# Antibody Fv variants against a Legionellales CSD domain-containing protein

The target is a CSD domain-containing protein from Legionellales.

Target sequence: MSIKSIIQRLKDLFCKTSRMSGIIKFFDRKKRFGFIVSGNNEYFFHAAATDPRDFKALQDGQAVTFTITKGKKGPQADKIEIVR

Starting Fv (VH and VL, each numbered sequentially): VH: EVQLVESGGGLVQPGGSLRLSCAASGFILRYHGMNWVRQAPGKGLEWVGEIGPITPTQTTHYAESVKGRFTISRDDSKNSLYLQMNSLKTEDTAVYYCAREDLDANDTGDSTSDLDPWGQGTTVTVSS VL: DIVMTQTPLSLSVTPGQPASISCKSSQSLLDSDGNNYLNWVLQKPGQSPQRLIYEASKRASGVPDRFSGSGSGTDFTLKISRVEAEDVGVYYCMQNLELITFGQGTKLEIK

The two are predicted to dock like this:
């Protein structure tokens, strides 16, 4: 394992350790993306960041928990879980 | 239907200012990257600048030829994009298009965005 | 800025014949995610530009299958297997790996 790989693992761990609560503000079912509002921020997500069994529950107003990861367009939501 | 409509073009003297508008319908504008692209008479397409999605990565970037003179903004309540053009030069004469950066085709989170849709364009003429 | 170079800049084609347009970039458009950030855009006479090909080879919705894109890295090609009258216009390659840049355009005409 290279030093570069170790540094990247530490960055990934730091960025992904906190779970946040939010509400799905918008979901485009055809294009399978949306935005989650948490506090004063909105975070982009793909449906691929959710459990496939939860796809039907992805809709405006759905409460979720999630983590932040680095995406091509900046920070985005990952490991999204439905609050039942 | 997804649609973009530009307006605000016109004739302006060098050194003048003009504000272009781009009204979006059929989608929520703030959730997308938005771009301005221009085309001088008889010439090809030239990228002017971009504004990122509303948060947390709302950033702007500009072509070197317009940096410091042009400013991109949006108004979420009007679902509209703007291009403020100051210190206009004759070489800024062009048709100005707005275009949406679209997420297309795959759901893996690795989708490549491209420009769709494009508006109809609005003409800016900078002449004495 | 990534420079995009198209050849030819002008193309006159008999209806029913194939057409091919080359696009070369000054640096690789193949990102670490395995995707090529190369797109083809068509501007028909008197119209706004419209999406044609994305990710180098994927046709946009509604684009006829006579259009195909290929290539990777720095060398890309757009092919039209049989040119039709409605295919006239200017074809641009466009990269979106970084700040967007366009090729010079290739004007396709029917002879």
């Amino acid at each position: 394992m290279s030093i570069k790989s170790i540094i990247q693992r530490l960055k990934d761990l730091f960025c992904k350790t906190s779970r946040m609560s939010g509400i799905i503000k918008f979901f485009d079912r055809k294009k399978r993306f949306g935005f989650i509002v948490s506090g004063n921020n909105e975070y982009f997500f793909h449906a691929a960041a959710t459990d496939p069994r939860d796809f039907k529950a992805l809709q405006d107003g759905q409460a979720v928990t999630f983590t932040i990861t680095k995406g091509k367009k900046g920070p985005q939501a990952d490991k999204i879980e439905i609050v039942r | 239907e997804v649609q973009l409509v530009e307006s605000g073009g016109g004739l302006v003297q060098p050194g003048g200012s003009l504000r272009l508008s781009c009204a979006a319908s059929g989608f929520i504008l703030r959730y997308h990257g938005m771009n301005w692209v221009r085309q001088a008479p008889g010439k090809g397409l030239e990228w002017v600048g971009e504004i990122g999605p509303i948060t947390p990565t709302q950033t702007t970037h500009y072509a070197e030829s317009v940096k410091g003179r042009f400013t991109i903004s949006r108004d979420d309540s009007k679902n509209s994009l703007y291009l403020q053009m100051n210190s206009l030069k004759t070489e800024d004469t062009a048709v100005y298009y707005c275009a949406r950066e679209d997420l297309d085709a795959n759901d893996t989170g690795d989708s490549t965005s491209d420009l769709d849709p494009w508006g109809q364009g609005t003409t800016v003429t900078v002449s004495s | 800025d990534i420079v995009m170079t198209q050849t030819p800049l002008s193309l006159s084609v008999t209806p029913g014949q194939p057409a091919s347009i080359s696009c070369k970039s000054s640096q690789s458009l193949l990102d670490s995610d395995g995707n090529n950030y190369l797109n083809w855009v068509l501007q028909k006479p008197g119209q706004s530009p419209q999406r044609l090909i994305y990710e180098a080879s994927k046709r946009a919705s509604g684009v006829p299958d006579r259009f195909s894109g290929s290539g990777s890295g720095t060398d890309f090609t757009l092919k039209i297997s049989r040119v039709e009258a409605e295919d006239v216009g200017v074809y641009y390659c466009m990269q979106n790996l970084e700040l967007i840049t366009f090729g010079q355009g290739t004007k396709l005409e029917i002879k």

All structures, and the effect of every mutation, are inferred from a predictive model rather than measured.

## Step 1: VL D33→G

In predicted binding, VL D33→G roughly ties with the starting design. The CDR-L1 aspartate forms a salt bridge with K72 in a target loop, which glycine cannot do. This suggests that the bridge is dispensable, although the variant's binding mode is uncertain. The starting design is kept.

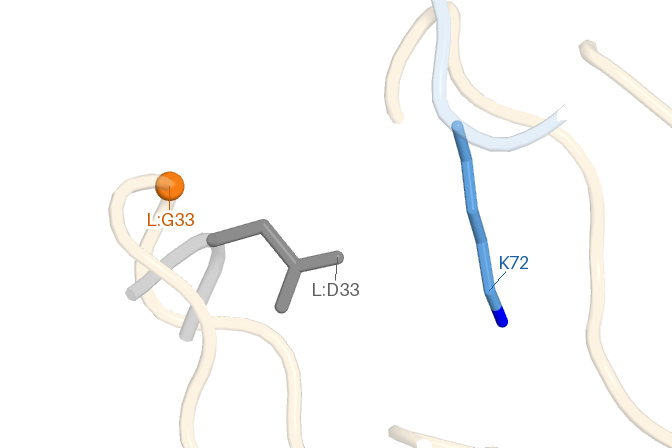
VL D33→G beside target K72, with the old side chain in gray, the new in orange and target residues in blue. In every panel, a dashed line is a polar contact in that particular model; the text follows the consensus of the predictions, so the two can differ.

## Step 2: VH H32→L/T55→H/D107→W

For VH H32→L/T55→H/D107→W, the model expects binding to fall. Beforehand, VH H32 in CDR-H1 rests on target F33, VH T55 in CDR-H2 grazes target F35 and E42, and VH D107 in CDR-H3 just reaches target A48. Larger rings may crowd the latter two sites, but the variant cannot be placed reliably and no single mutation can be blamed. All three are dropped.

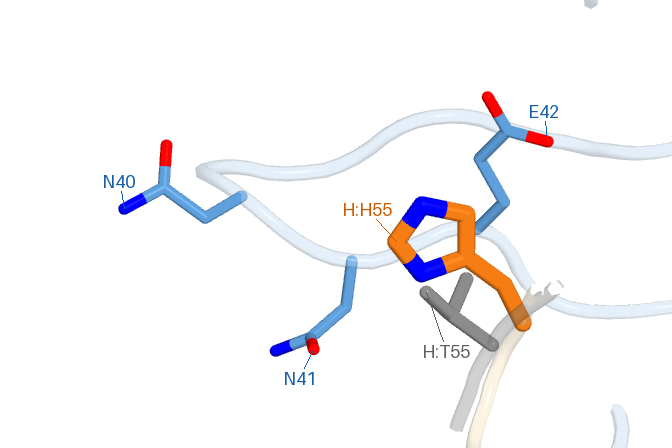
VH T55→H with target N40, N41 and E42.

## Step 3: VH D104→H/T108→F

Variant VH D104→H/T108→F is predicted to be strongly affinity-enhancing. Neither original CDR-H3 residue has a stable contact, whereas the histidine brushes target K31 and the phenylalanine brushes target A48. Elsewhere, VH P53 settles against target F35, and VH R100 no longer lies close to the like-charged target K31.

Such light direct contacts hardly explain so large a gain, which may instead reflect better overall seating and less repulsion. The two mutations share the credit, and the variant becomes the best design so far.

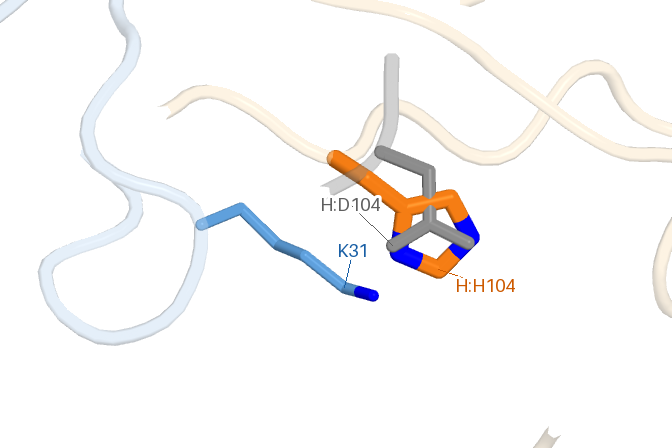
VH D104→H beside target K31.

## Step 4: VH A105→F

Against the best design so far, VH A105→F gives stronger predicted binding. The CDR-H3 alanine only skims target K31, R32 and H46, while phenylalanine packs against target K31, F33, F44 and H46. Nearby VH L103 gives up its packing on target F33 and F44. A large, flat ring probably covers this aromatic patch better than the alanine and leucine did together. The mutation is carried forward.

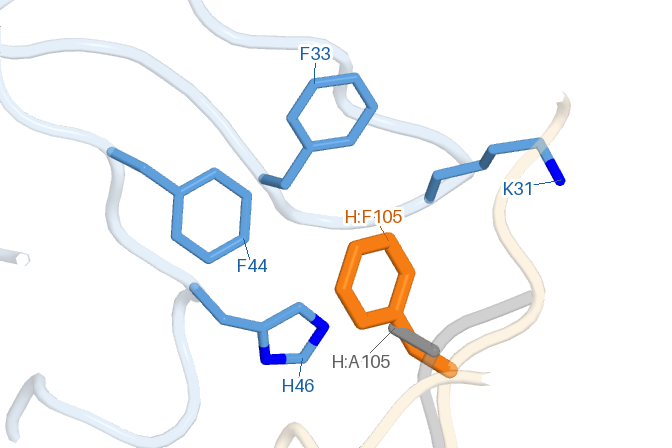
VH A105→F with target K31, F33, F44 and H46, the old binder superimposed on the new pose.

## Step 5: VH F105→E

VH F105→E leaves a large predicted advantage with the best design so far. Glutamate lies against target R32 and H46 and hydrogen-bonds to the latter, but this position no longer packs on target K31, F33 or F44. VH L103 returns to target F44 and the VH G109 backbone bonds to target H46. The added polar contacts appear to be a poor exchange for aromatic packing, and phenylalanine stays.

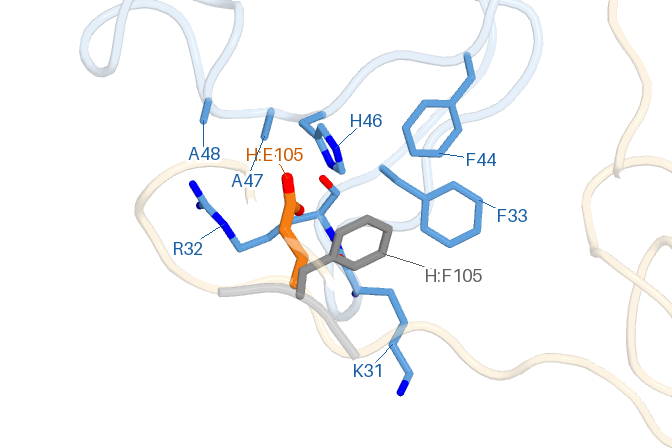
VH F105→E among target K31, R32, F33, F44 and H46.

## Step 6: VH Y31→W/H104→S

With VH Y31→W/H104→S, binding is expected to fall sharply. The CDR-H1 tyrosine packs against target F26, F35 and E42 and hydrogen-bonds to that glutamate, while the histidine has only a glancing contact with target K31. Tryptophan is bulkier than tyrosine and lacks its hydroxyl, so it may fit poorly. However, the variant has no dependable structure and the two effects cannot be separated. Neither mutation is kept.

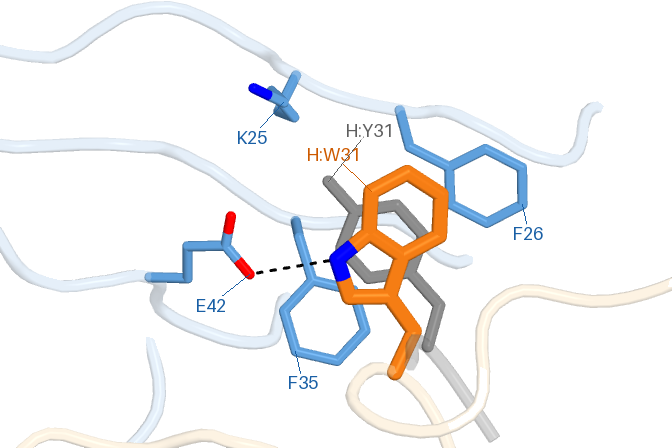
VH Y31→W with target K25, F26, F35 and E42.

## Step 7: VH R30→T/F105→R

Variant VH R30→T/F105→R is modelled as strongly affinity-lowering. It removes both the CDR-H1 salt bridge to target E42 and the ring covering target F33 and F44. The new arginine could also be repelled by target K31 and R32, although the complex is too uncertain to show this. Both mutations are discarded.

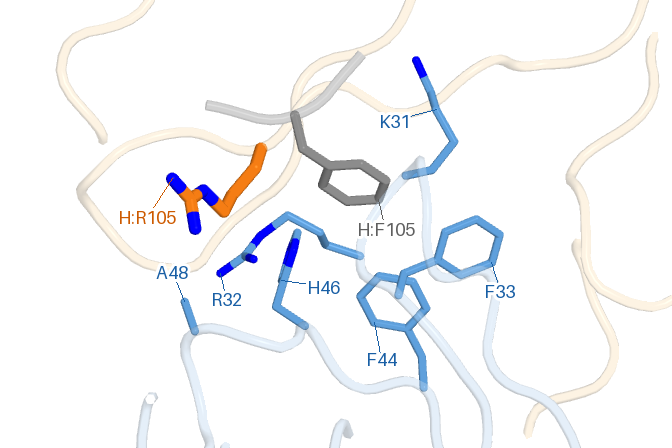
VH F105→R with target K31, R32, F33, F44 and H46.

## Step 8: VH I54→N

Compared with the best design so far, VH I54→N is predicted to bind far more weakly. The CDR-H2 isoleucine packs against target E42. Asparagine hydrogen-bonds to it instead, and VH T55 gains packing on target F35. The new bond probably does not repay the loss of nonpolar contact and the cost of drawing an amide out of water. Isoleucine is retained.

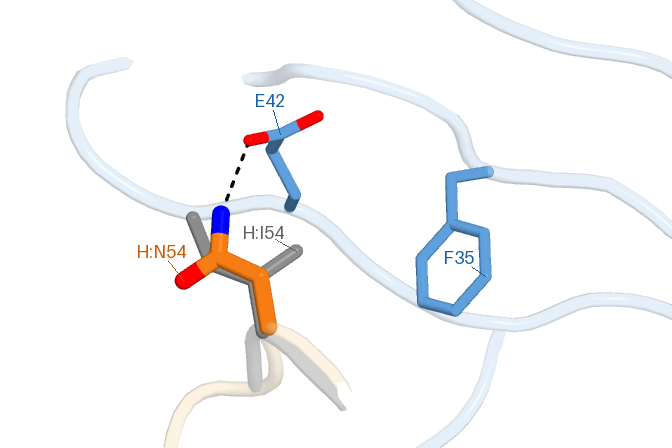
VH I54→N beside target F35 and E42.

## Step 9: VH L103→I

Between VH L103→I and the best design so far, predicted binding heavily favors the latter. Both residues make a backbone hydrogen bond to target K31, so the contacts do not explain the difference. Isoleucine branches closer to the backbone and might strain CDR-H3. Leucine stays.

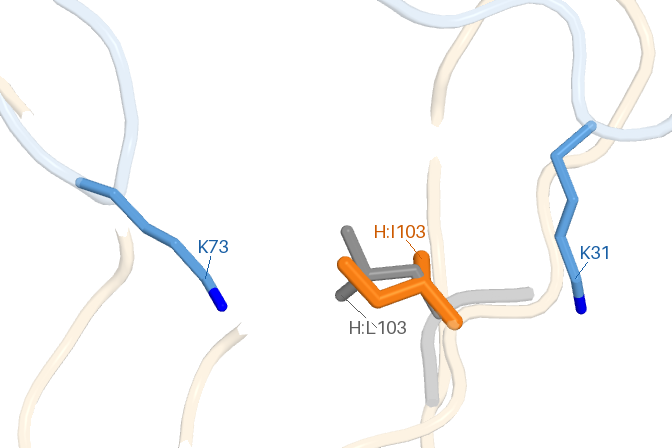
VH L103→I with target K31 and K73.

## Step 10: VH R30→Y/D102→G

For VH R30→Y/D102→G, the model expects binding to decline. Two salt bridges disappear, from VH R30 to target E42 and from VH D102 in CDR-H3 to target K31. Tyrosine merely grazes target K25 and E42, as glycine does target K31. Lost charge pairing is a likely cause, with each mutation's share unresolved. The pair is dropped.

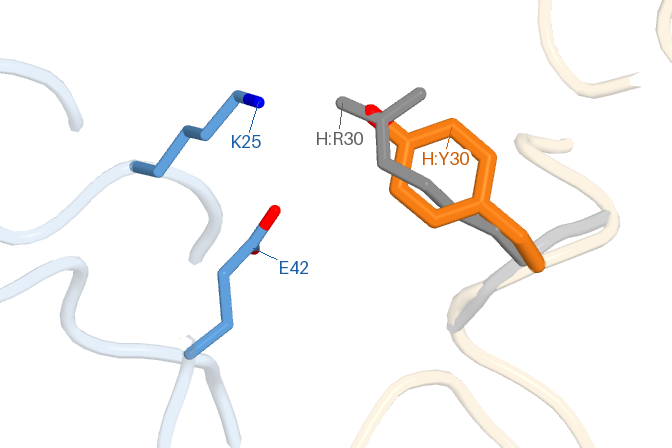
VH R30→Y beside target K25 and E42.

## Step 11: VH R30→G

Variant VH R30→G is computed to be strongly affinity-lowering. Glycine makes no lasting contact, so the salt bridge to target E42 is lost along with the unfavorable proximity to target K25. The attraction apparently outweighs the repulsion, though glycine may also loosen CDR-H1. Arginine is kept.

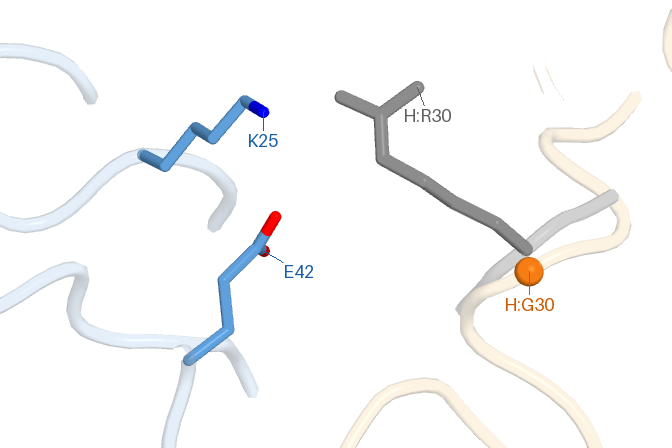
VH R30→G with target K25 and E42.

## Step 12: VH G109→T

Relative to the best design so far, VH G109→T gives much weaker predicted binding. The CDR-H3 glycine lightly touches target H46 and A48, and threonine gains a backbone hydrogen bond to that histidine. However, VH F105 loses its packing on target K31 and F33, with VH L103 taking over at the latter. The branched side chain seems to reshape the loop at the ring's expense, and glycine remains.

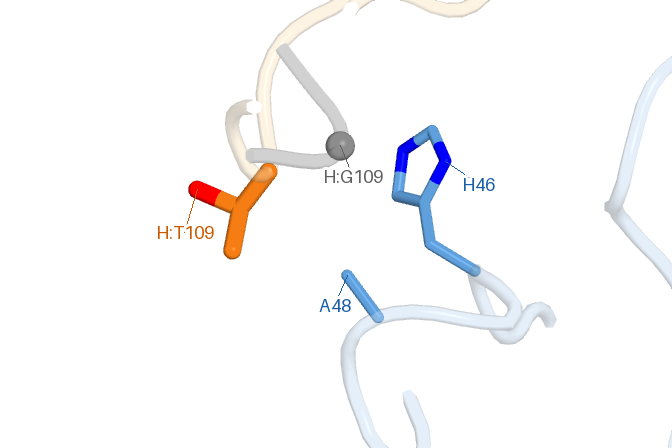
VH G109→T beside target H46 and A48.

## Step 13: VH S111→Y/VL D31→R/VL L99→T

VH S111→Y/VL D31→R/VL L99→T holds the predicted advantage over the best design so far. Where the CDR-H3 serine scarcely reaches target K72, tyrosine packs along target K72 and K73 and makes a backbone hydrogen bond to the former. VH P53 also gains packing on target K73, while VH P56 leaves target P75.

In CDR-L1, VL D31→R replaces a salt bridge to target K72 with a like charge, and the bridge from VL D33 is lost too. VL position 99 in CDR-L3 has no stable contact before or after. Aromatic packing on the lysines' aliphatic stems plausibly outweighs the lost bridges, but no variant isolates it. All three mutations are carried forward.

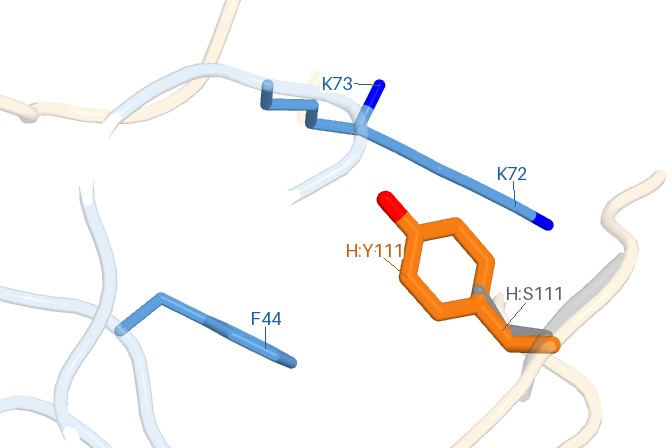
VH S111→Y with target F44, K72 and K73.

## Step 14: VH I28→V/Y31→M

With VH I28→V/Y31→M, the model expects a steep drop in binding. In CDR-H1, valine still contacts target F26, and methionine still contacts target F26 and F35. The tyrosine's packing and hydrogen bond with target E42 vanish, as does VH P53's packing on target F35. Hydrophobic contact alone seems insufficient here, though the shorter valine may contribute to the loss. Neither mutation is adopted.

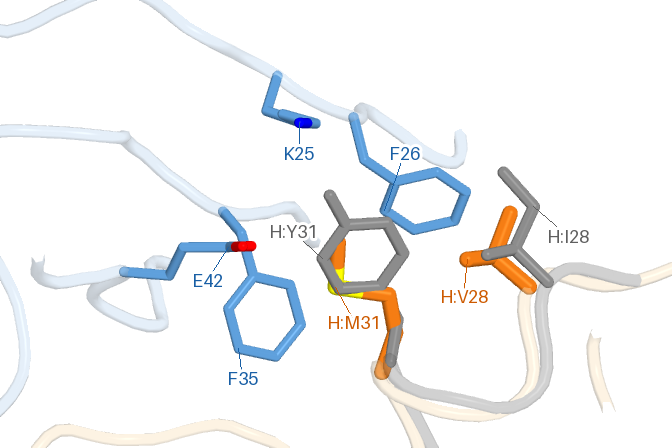
VH I28→V/Y31→M with target K25, F26, F35 and E42.

## Step 15: VH R30→N/P56→E

Variant VH R30→N/P56→E is predicted to be affinity-lowering. In CDR-H2, glutamate preserves proline's packing on target N41 and Y43 and adds a backbone-to-backbone hydrogen bond with target E42. Asparagine forfeits the arginine's salt bridge and finds no steady partner. Packing is also lost between VH Y31 and target E42, and between VH P53 and target K73. The result is consistent with the other replacements of VH R30, but leaves the glutamate's own effect open. Both are set aside.

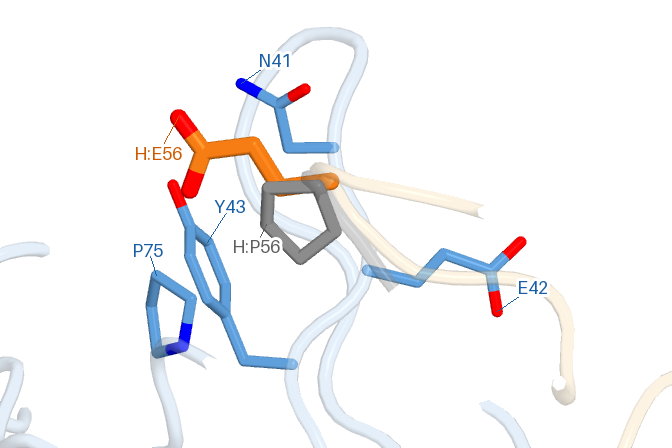
VH P56→E with target N41, E42, Y43 and P75.

## Step 16: VH D102→Y

Against the best design so far, VH D102→Y is weaker in modelled binding. Tyrosine rests on target K31 in place of the aspartate's salt bridge. Since VH F105 already packs against this lysine, an opposite charge probably offers more than another ring. Aspartate stays.

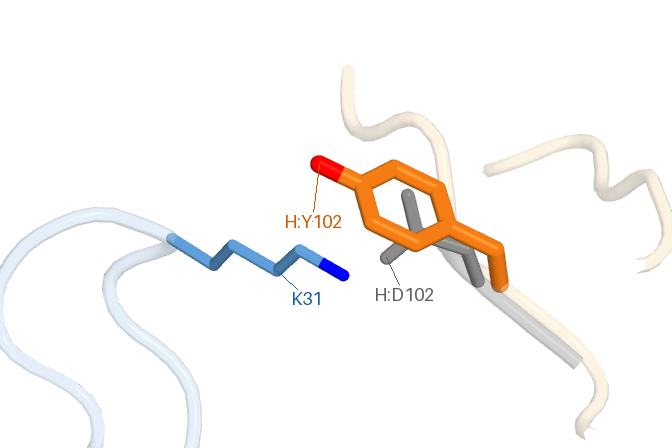
VH D102→Y beside target K31.

## Step 17: VH G109→R/VH Y111→F/VL Y37→T

VH G109→R/VH Y111→F/VL Y37→T leaves the predicted advantage with the best design so far. Arginine gains a salt bridge to target D78, and phenylalanine keeps the tyrosine's contacts with target K72 and K73. In CDR-L1, threonine loses the hydrogen bond from VL Y37 to target K72. VH F105 also comes away from target K31, as it does with VH G109→T. Either loss could explain the result, and none of the mutations is kept.

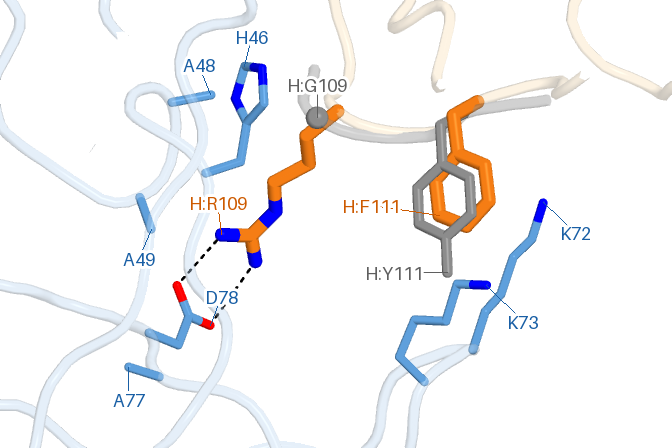
VH G109→R/Y111→F with target H46, A48, K72, K73 and D78.

## The final design and what the target favors

The best design overall is that of step 13, which carries VH D104→H/A105→F/T108→F/S111→Y and VL D31→R/L99→T. It is predicted to bind far better than the start, with a confidently modelled interface.

Final sequence: VH: EVQLVESGGGLVQPGGSLRLSCAASGFILRYHGMNWVRQAPGKGLEWVGEIGPITPTQTTHYAESVKGRFTISRDDSKNSLYLQMNSLKTEDTAVYYCAREDLHFNDFGDYTSDLDPWGQGTTVTVSS VL: DIVMTQTPLSLSVTPGQPASISCKSSQSLLRSDGNNYLNWVLQKPGQSPQRLIYEASKRASGVPDRFSGSGSGTDFTLKISRVEAEDVGVYYCMQNLETITFGQGTKLEIK

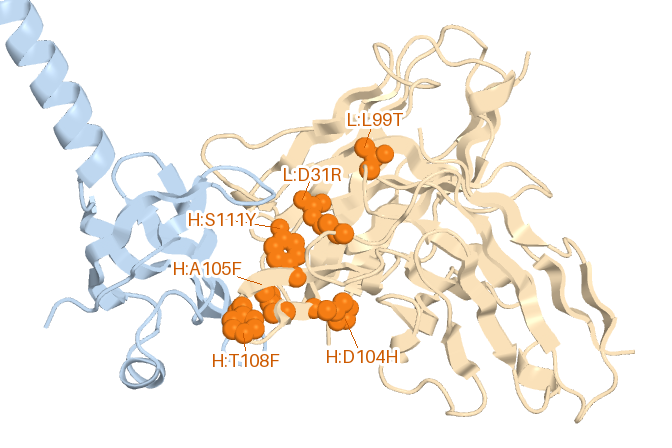
The final complex, with the target in pale blue, the binder in pale orange and side chains that differ from the start as orange spheres.

The predictions favor aromatic side chains over the target's aromatic strands: phenylalanine at VH 105 against target F33, F44 and H46, and tyrosine at VH 31 against target F26 and F35. Target E42 appears best served by a combination of that tyrosine's hydrogen bond, a positive charge from VH R30 and nonpolar packing from VH I54.

At the loop lysines, the favored design pairs acidic VH D102 with target K31 and VH E101 with target K73. It also lays a ring at VH 111 along target K72 and K73, and keeps the hydrogen bond from VL Y37 to target K72. Support for VH Y111, like that for VH H104 and F108, comes only from combined mutations.

The predictions argue against charged residues at VH 105, removing the salt bridges at VH 30 or 102, replacing leucine with isoleucine at VH 103, and enlarging VH G109. They also disfavor hydrogen bonds or salt bridges gained at the expense of packing by VH I54 or F105.